Side-chain swaps in a nanobody against a DUF2922 domain protein

The target, a DUF2922 domain-containing protein from Eubacteriales, has this sequence: MAITTKKVLRMTFSNAAGKAVTISLNQPKEGITVAEIESVMDQIISKDIFFTSGGGLVSKRDIKIVDTTTEDLYEQPEG

The starting nanobody has this one: QVQLQESGGGLVQAGGSLRLSCAASGSGFIFAIMGWYRQAPGKLRELVAAISRKGIAKYADSVKGRFTISRDNAKNTVYLQMNSLKAEDTAVYYCNALEETEDGWQAYWGQGTQVTVSS

Predicted starting complex, target first:
């Protein structure tokens, strides 16, 4: 296949020091909703399961799906 | 390629017990956080329990005192001992792992295992 695609869900939080902390998930499920993503992020915050150098996660900052398409224009012969 | 494989689900009577296992493969490192979420039909996925690399555990209020999370770092495996099961515990249970990377954090999910509690 000369063309590949991938999707990455990026969930960004602010920690107690105001720094961005991003958790990435490869190949998020088809049909995932913003409500489902927000619910998981809220529980990560409320259950305080995550430590960073700037303290725990305190708020949601950003939710993105990053869609990357790669076209391979040359395939090297096996040497 | 990291893959998470759940096992141990099934049908159990109320008051009974089940032990879920989740083994990670394709990873050359010990995950910072492993845990379990569950999802009942028509509901959002909820956190059940999480455990750090050092063994610090956190639980949803609804399962405290009944469920125990543990992990075996040498096997990259997380377990959930579920005791005193109730009908409300019926759900698909998903294994979750979080790893530190140079660029941030990477999350992984398993495919889920069904737990059904009959009365």
């Amino acid at each position: 296949m000369a063309i590949t695609t991938k999707k990455v869900l990026r969930m960004t939080f602010s920690n107690a020091a105001g720094k961005a902390v991003t958790i990435s998930l490869n190949q998020p499920k088809e049909g995932i909703t913003v409500a489902e993503i927000e619910s998981v992020m809220d529980q990560i915050i409320s259950k305080d399961i995550f430590f960073t150098s700037g303290g725990g996660l305190v708020s949601k900052r950003d939710i993105k799906i990053v869609d990357t398409t790669t076209e391979d224009l040359y395939e090297q012969p096996e040497g | 390629q990291v893959q998470l494989q759940e096992s141990g689900g099934g049908l159990v009577q109320a008051g009974g017990s089940l032990r879920l296992s989740c083994a990670a493969s394709g990873s050359g490192f010990i995950f910072a956080i492993m845990g379990w979420y569950r999802q009942a039909p028509g509901k959002l996925r909820e956190l059940v329990a999480a455990i750090s690399r050092k063994g610090i555990a956190k639980y949803a209020d609804s399962v405290k005192g009944r469920f125990t999370i543990s992990r075996d770092n040498a096997k990259n495996t997380v377990y959930l001992q579920m005791n005193s099961l109730k009908a409300e515990d019926t759900a698909v249970y998903y294994c979750n792992a979080l790893e530190e990377t140079e660029d941030g954090w990477q999350a992984y999910w398993g495919q889920g295992t069904q737990v059904t509690v009959s009365s």

The site spans a target strand around Thr22 to Leu25, a helix carrying Glu36, Val40, Gln43 and Lys47, and the loop holding Ile49 and Phe50. The binder's CDR3 pairs with the strand, its framework lies against the helix, and all three CDRs meet the loop. Numbering runs sequentially along each chain, with no antibody scheme.

Every structure and outcome here is computed, and none is measured in the lab. Each candidate is made from the best design so far and compared with it, and its swaps carry forward only if it is predicted to do better.

Assume A50T+L98R were introduced, where the binder's Ala50 touches the target's Ile49 and its Leu98 touches the target's Phe50. Is binding predicted to drop? Yes, and sharply. The model cannot place this candidate with confidence. A charged arginine probably suits these greasy surroundings poorly, but threonine adds bulk and polarity too, so neither swap can be blamed alone.

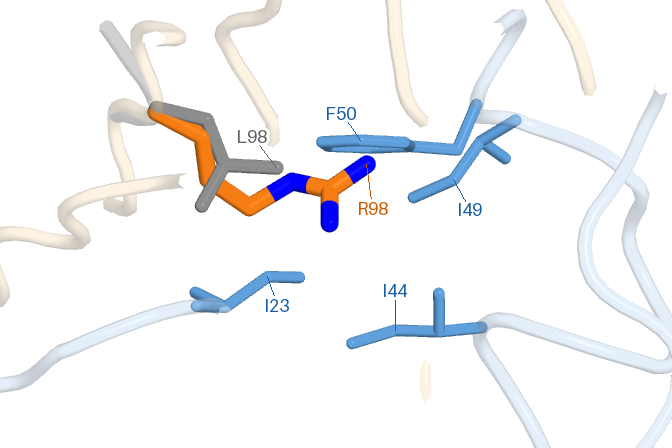
L98R laid onto the earlier design's pose near the target's Ile23, Ile44, Ile49 and Phe50, with the old side chain gray, the new one orange and target residues blue. Only one of the repeated predictions is pictured each time, with dashes for its possible hydrogen bonds; only those that persist from model to model count as bonds in the text.

The binder's Ile33 rests against the target's Phe50, and its Tyr108 grazes the target's Leu25. What does I33F+Y108I do to complex formation? It is predicted to be disfavoured, and no reliable pose emerges. Both positions stay hydrophobic, so shape may be the trouble, though we cannot tell at which one.

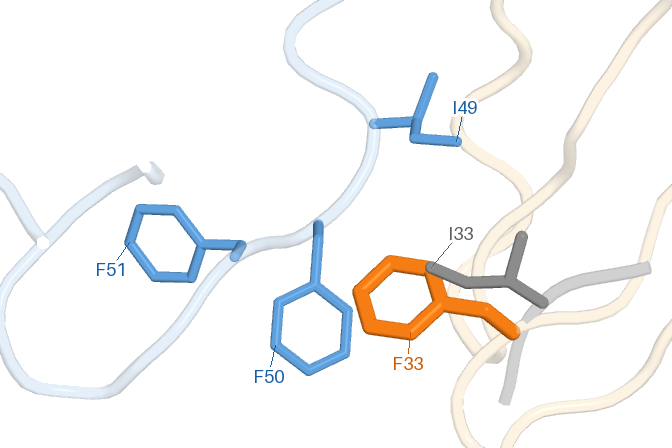
I33F beside the target's Ile49, Phe50 and Phe51.

The binder's Trp105 makes backbone hydrogen bonds with the target's Thr22 and Ser24, while its side chain covers the target's Ile23 and Phe50. Would you expect W105S to keep, gain or lose binding? It is likely to lose a great deal, and its placement becomes uncertain. Serine could make the same backbone bonds, which suggests that the missing piece is the hydrophobic cover.

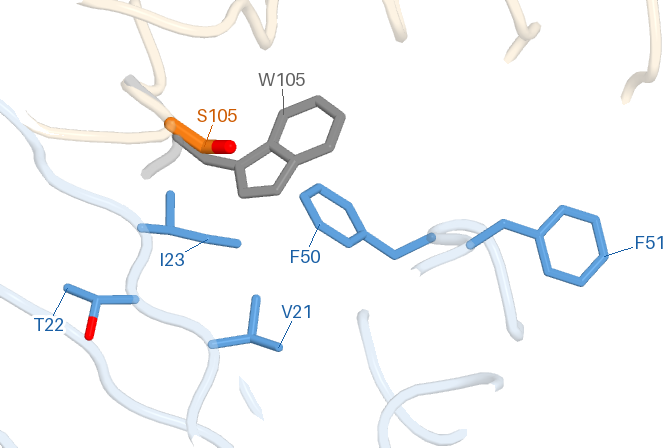
W105S laid onto the earlier design's pose, near the target's Thr22, Ile23 and Phe50.

Consider A107P, at a binder alanine that pairs backbone to backbone with the target's Ser24 and touches its Leu25. Does it raise, lower or preserve binding? It lowers predicted binding greatly, leaving no trustworthy pose. Proline has no amide hydrogen to donate and restricts the backbone, so it probably breaks the pairing between the strands.

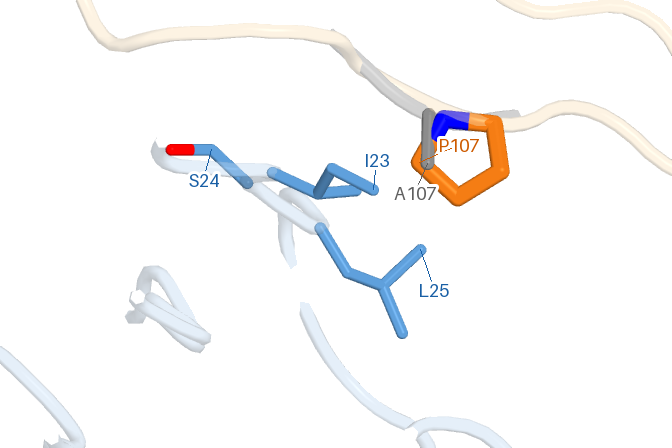
A107P beside the target's Ile23, Ser24 and Leu25.

Suppose W105Q replaces the binder tryptophan that lies over the target's Ile23 and Phe50. Is binding predicted to fall? Yes, steeply, and again the model is unsure where the binder sits. Glutamine is longer than serine but still polar, so length alone seems unable to satisfy this oily patch.

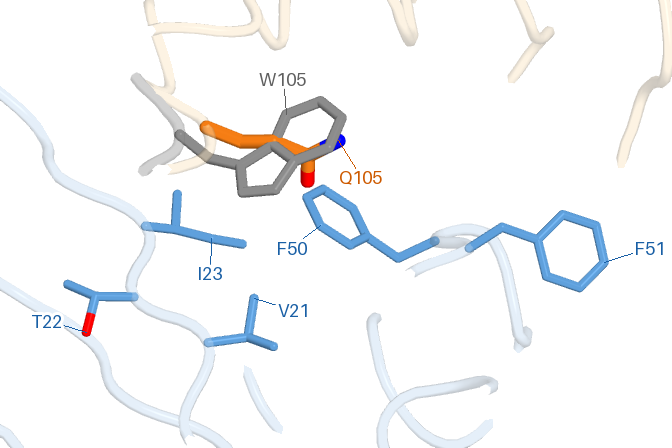
W105Q laid onto the earlier design's pose, near the target's Thr22, Ile23 and Phe50.

The binder's Tyr59, in CDR2, only brushes the target's Lys47. How does Y59E affect complex formation? It is predicted to be disfavoured. The glutamate finds no lasting partner, despite the lysine's opposite charge, although the binder's Lys58 gains a contact with the target's Asp48. The contacts explain little here, and the ring may matter by supporting the binder's own structure.

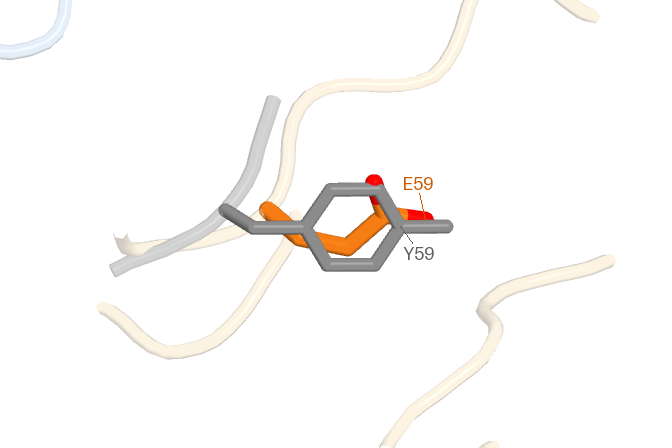
Y59E, with no target residue close enough to be drawn.

Next door, the binder's Lys58 lies against the target's Ile49. Should K58Y keep, gain or lose binding? A large loss is expected, with no dependable pose. Lysine offers a slim, flexible hydrocarbon stem and a positive tip near the target's Asp48, and a rigid, neutral ring may be a poor substitute for either.

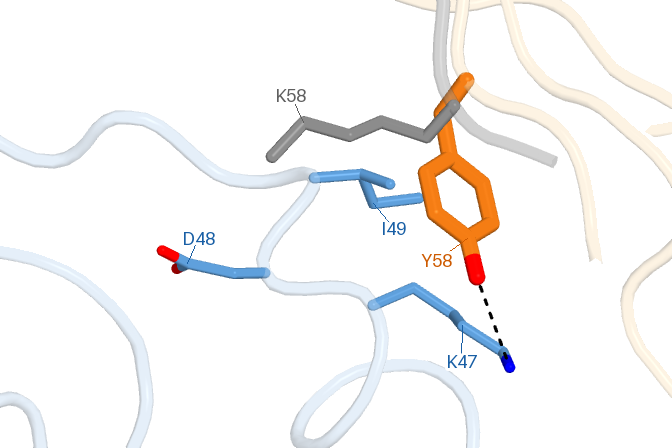
K58Y beside the target's Lys47, Asp48 and Ile49.

Take L98P, at the binder leucine that meets the target's Phe50. Is binding raised, lowered or preserved? The prediction is that it is much lowered, and the complex cannot be modelled with confidence. Proline is nonpolar, but it has less reach and may distort the base of CDR3.

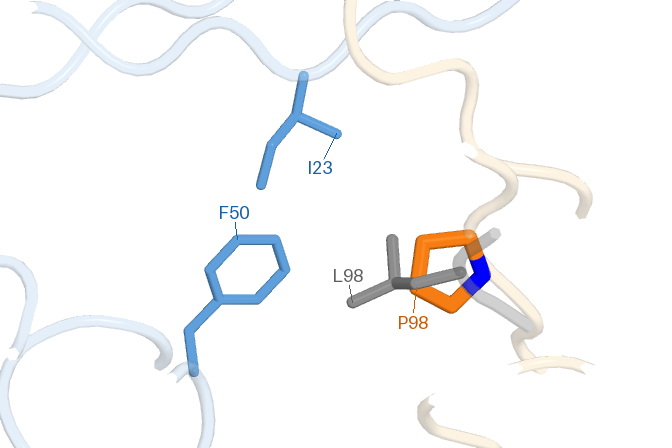
L98P laid onto the earlier design's pose, near the target's Ile23 and Phe50.

Assume I33M+Y108F were introduced, changing the binder's contact with the target's Phe50 and its glancing touch on the target's Leu25. Is binding predicted to drop? Yes, it is, and the pose is uncertain. Both swaps look mild, yet one gives up isoleucine's compact branching and the other a hydroxyl. Either could be responsible.

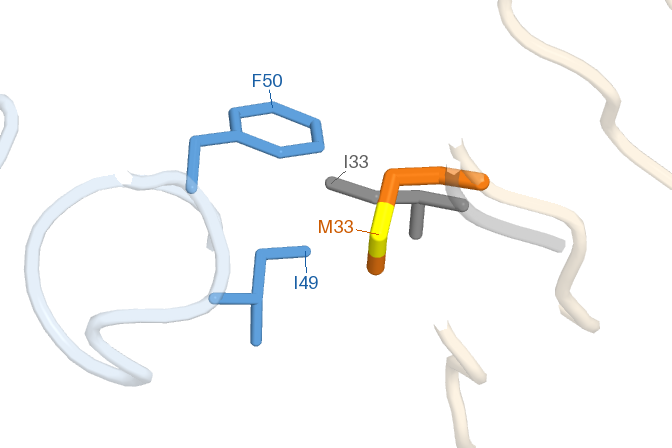
I33M beside the target's Ile49 and Phe50.

The binder's Gly104, in CDR3, is only just in contact with the target's Thr22. What would you predict for complex formation with G104R? It is predicted to be disfavoured, with no secure placement. Glycine may allow a bend that the loop needs, and an arginine might also be repelled by the target's nearby Arg10.

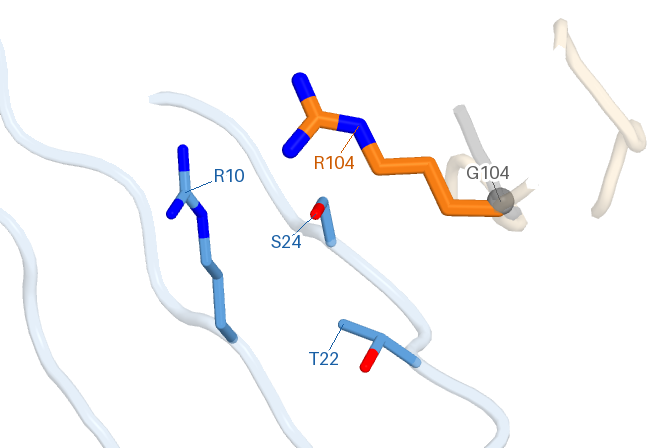
G104R beside the target's Arg10, Thr22 and Ser24.

Neither Ser52 in the binder's CDR2 nor Glu102 in its CDR3 holds a consistent contact with the target. Is S52H+E102H expected to keep, gain or lose binding? It is likely to gain, and this candidate becomes the best design so far. The binder's His52 now leans on the target's Phe51, while its His102 stays out of contact. The meeting of two rings is a plausible cause, but the swaps arrive together, and removing a negative charge could also contribute.

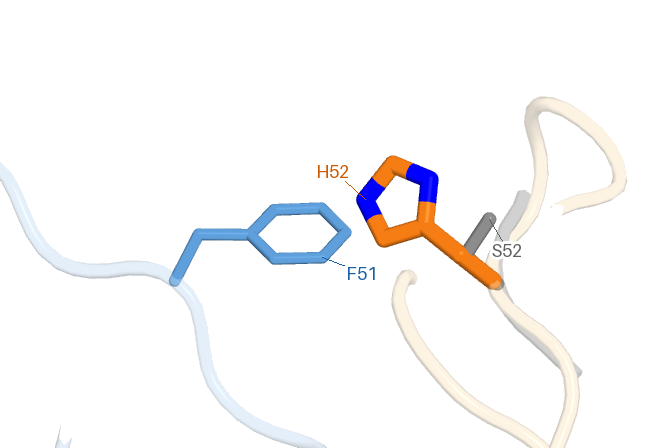
S52H beside the target's Phe51.

Consider Y59F, at the binder tyrosine that skims the target's Lys47. Does it raise, lower or preserve binding? Predicted binding is about the same, so tyrosine stays. Phenylalanine makes the same faint contact. Set beside the glutamate result, this suggests that the ring is useful and the hydroxyl dispensable.

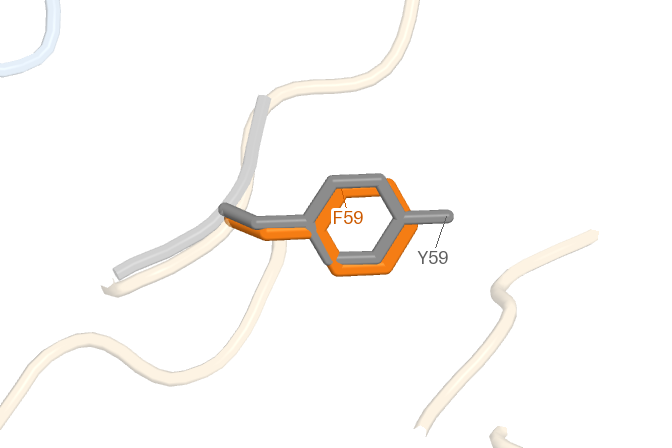
Y59F, with no target residue near enough to appear.

Suppose Y108N is made on its own, where the binder's tyrosine lightly touches the target's Leu25. Is binding predicted to fall? Yes, it is. Asparagine keeps no regular contact with the target. So faint a contact hardly explains the loss, and the tyrosine may help to hold CDR3 in shape. That would fit the two earlier pairs that replaced it, though they cannot confirm it.

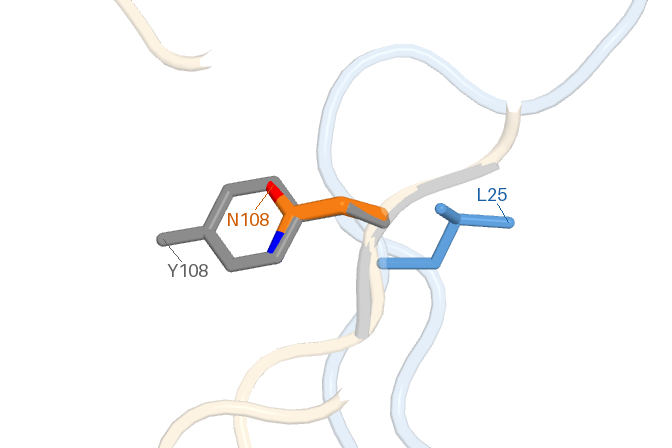
Y108N beside the target's Leu25.

The binder's Ala107 pairs with the backbone of the target's Ser24 and touches its Leu25. What does A107M do to complex formation? It is predicted to be strongly favoured, and Met107 joins the two histidines in the best design so far. The backbone pairing survives, and the side chain now meets the target's Met11 and Ile23 in place of Leu25. The binder's Leu98 also gains contact with that Ile23. Methionine appears to fill hydrophobic space that alanine leaves empty, without proline's cost to the backbone.

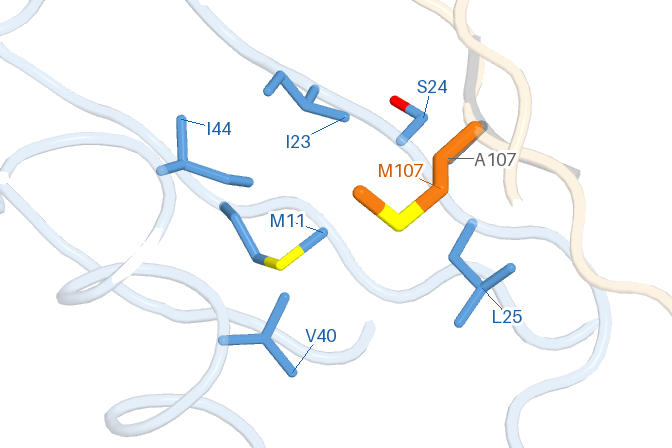
A107M among the target's Met11, Ile23, Ser24, Leu25, Val40 and Ile44.

The binder's Trp105 still pairs with the target's strand and covers its Ile23 and Phe50. Would W105L keep, gain or lose binding? It is likely to keep it at about the same level, so tryptophan stays. Leucine retains the backbone bonds and both side-chain contacts. Elsewhere the binder's Ile33 gains the target's Ile49, its Tyr59 gains a backbone hydrogen bond to the target's Lys47, and its Leu98 loses the target's Phe50. Hydrophobic bulk seems to count for more than aromaticity here, although serine and glutamine were tried in an earlier design.

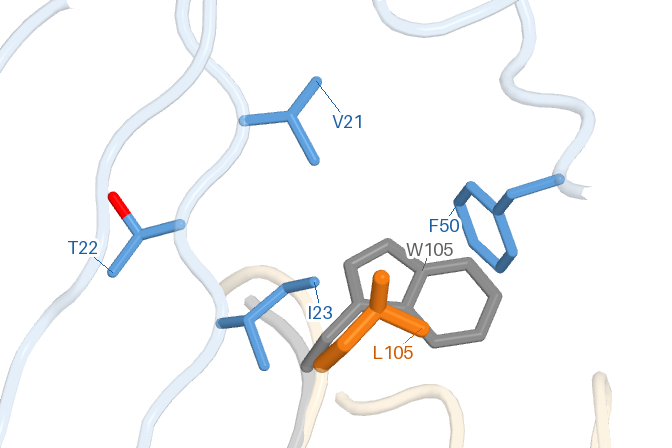
W105L beside the target's Val21, Thr22, Ile23 and Phe50.

Take I30V+M107L. The binder's Ile30 has no stable contact, while its Met107 reaches the target's Met11 and Ile23 and pairs with its Ser24. Is binding raised, lowered or preserved? It is predicted to be lowered. The binder's Val30 remains out of contact, and its Leu107 keeps the target's Ile23 and Ser24 but loses Met11. Leucine's shorter reach is the likely reason, though an indirect effect of the valine cannot be excluded.

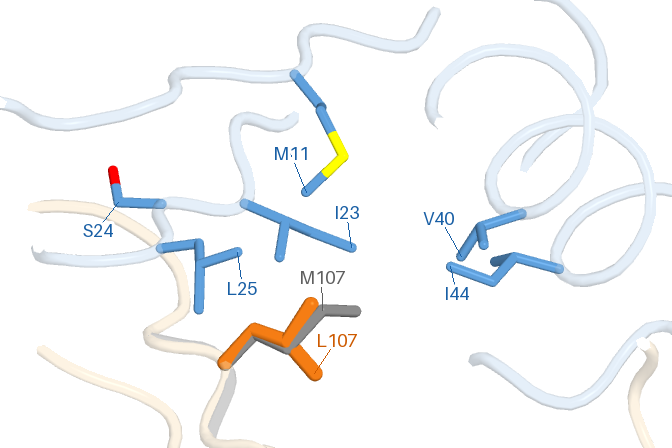
M107L among the target's Met11, Ile23, Ser24, Leu25, Val40 and Ile44.

Assume I56F were introduced, at a binder CDR2 residue that rests on the target's Phe51. Is binding predicted to drop? No, it is predicted to stay roughly level, and isoleucine is retained. Phenylalanine meets the same target residue and no other. Either hydrophobic side chain appears sufficient, with nothing evident to gain from a ring.

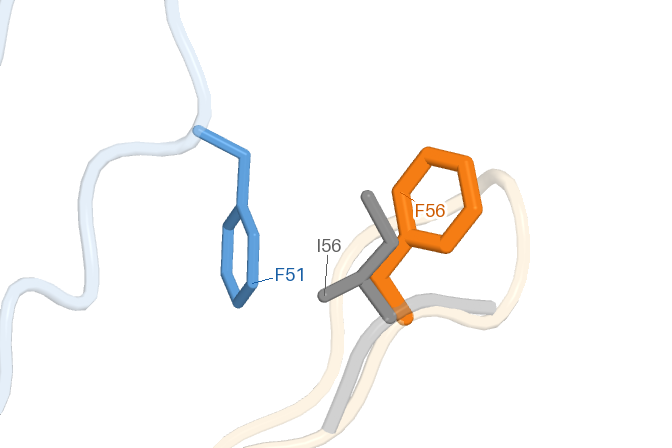
I56F beside the target's Phe51.

The binder's Leu98 now touches the target's Ile23 and Phe50. How does L98Y affect complex formation? It is predicted to be favoured, and Tyr98 enters the best design so far. Tyrosine keeps both contacts and adds the target's Ile44 and Ile49. Its broad, uncharged ring probably fills the space between strand, helix and loop, which neither a short proline nor a charged arginine would do well.

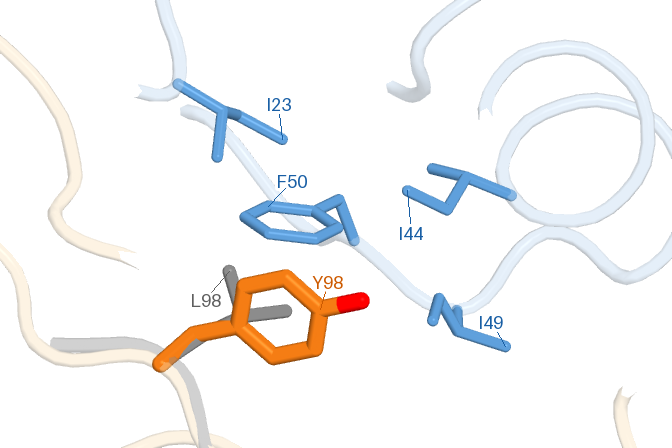
L98Y among the target's Ile23, Ile44, Ile49 and Phe50.

The binder's Ile33 still sits against the target's Phe50. Is I33W expected to keep, gain or lose binding? It is likely to lose, so isoleucine stays. Tryptophan spreads across the target's Ile49, Phe50 and Phe51, and the binder's Leu47, Asp103 and Trp105 gain contacts with the target's Ile49, Thr22 and Val21 respectively. But the binder's Ala50 and Lys58 both lose Ile49, and its His52 loses a hydrogen bond to that target residue's backbone. The large ring seems to pry CDR2 away from the target's loop. A preference for a compact residue would also fit the earlier pairs containing phenylalanine or methionine here.

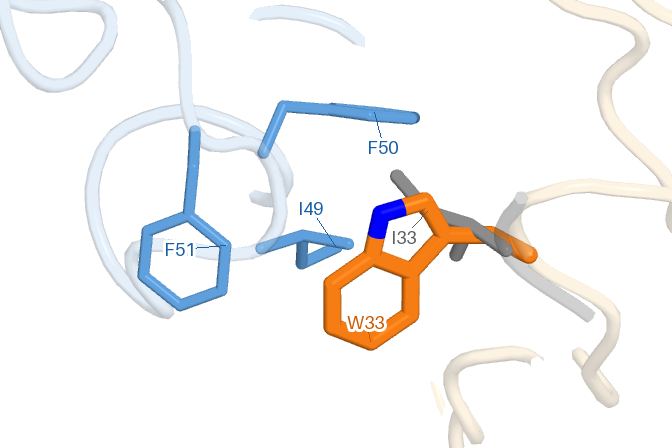
I33W beside the target's Ile49, Phe50 and Phe51.

The best design overall carries S52H+L98Y+E102H+A107M. Its interface is modelled with confidence, and it is predicted to bind far better than the starting nanobody.

Its sequence is: QVQLQESGGGLVQAGGSLRLSCAASGSGFIFAIMGWYRQAPGKLRELVAAIHRKGIAKYADSVKGRFTISRDNAKNTVYLQMNSLKAEDTAVYYCNAYEETHDGWQMYWGQGTQVTVSS

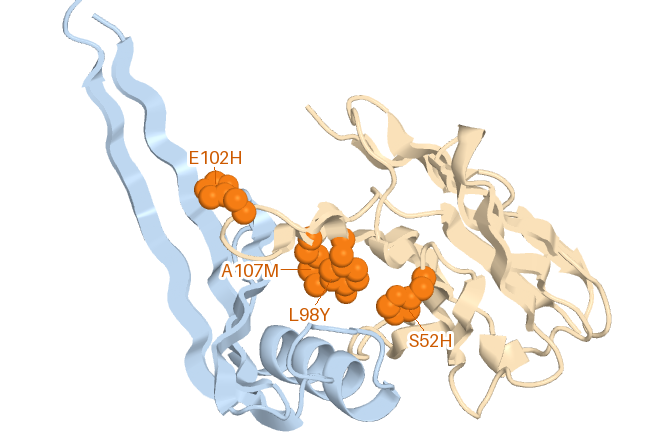
The whole final complex, with the target pale blue, the binder pale orange and the side chains that differ from the start as orange spheres.

So what does this target want from a binder? The predictions favour a CDR3 that pairs with the backbone of the target's Thr22 and Ser24 through binder residues 105 to 107 and buries hydrophobic side chains alongside. Binder position 105 needs nonpolar bulk, either tryptophan or leucine. Position 107 does best with a methionine long enough to reach the target's Met11, and position 98 with a tyrosine spanning the target's Ile23, Ile44, Ile49 and Phe50.

Around the target's loop, the predictions favour a close fit: the binder's compact Ile33 against Phe50, its Ala50 and Lys58 against Ile49, and its His52 and a hydrophobic residue 56 against Phe51. The binder's framework holds the helix through Tyr37, Leu44, Arg45 and Leu47, and its Asp61 forms a salt bridge with the target's Lys47, though none of these positions was varied.

The predictions argue against proline at binder positions 98 and 107, polar residues at 105, and a large ring at 33 or 58. They also favour keeping the binder's Gly104, Tyr108 and a ring at 59, even though these scarcely meet the target. Added bulk appears to pay where it fills empty hydrophobic space and leaves the neighbouring contacts in place.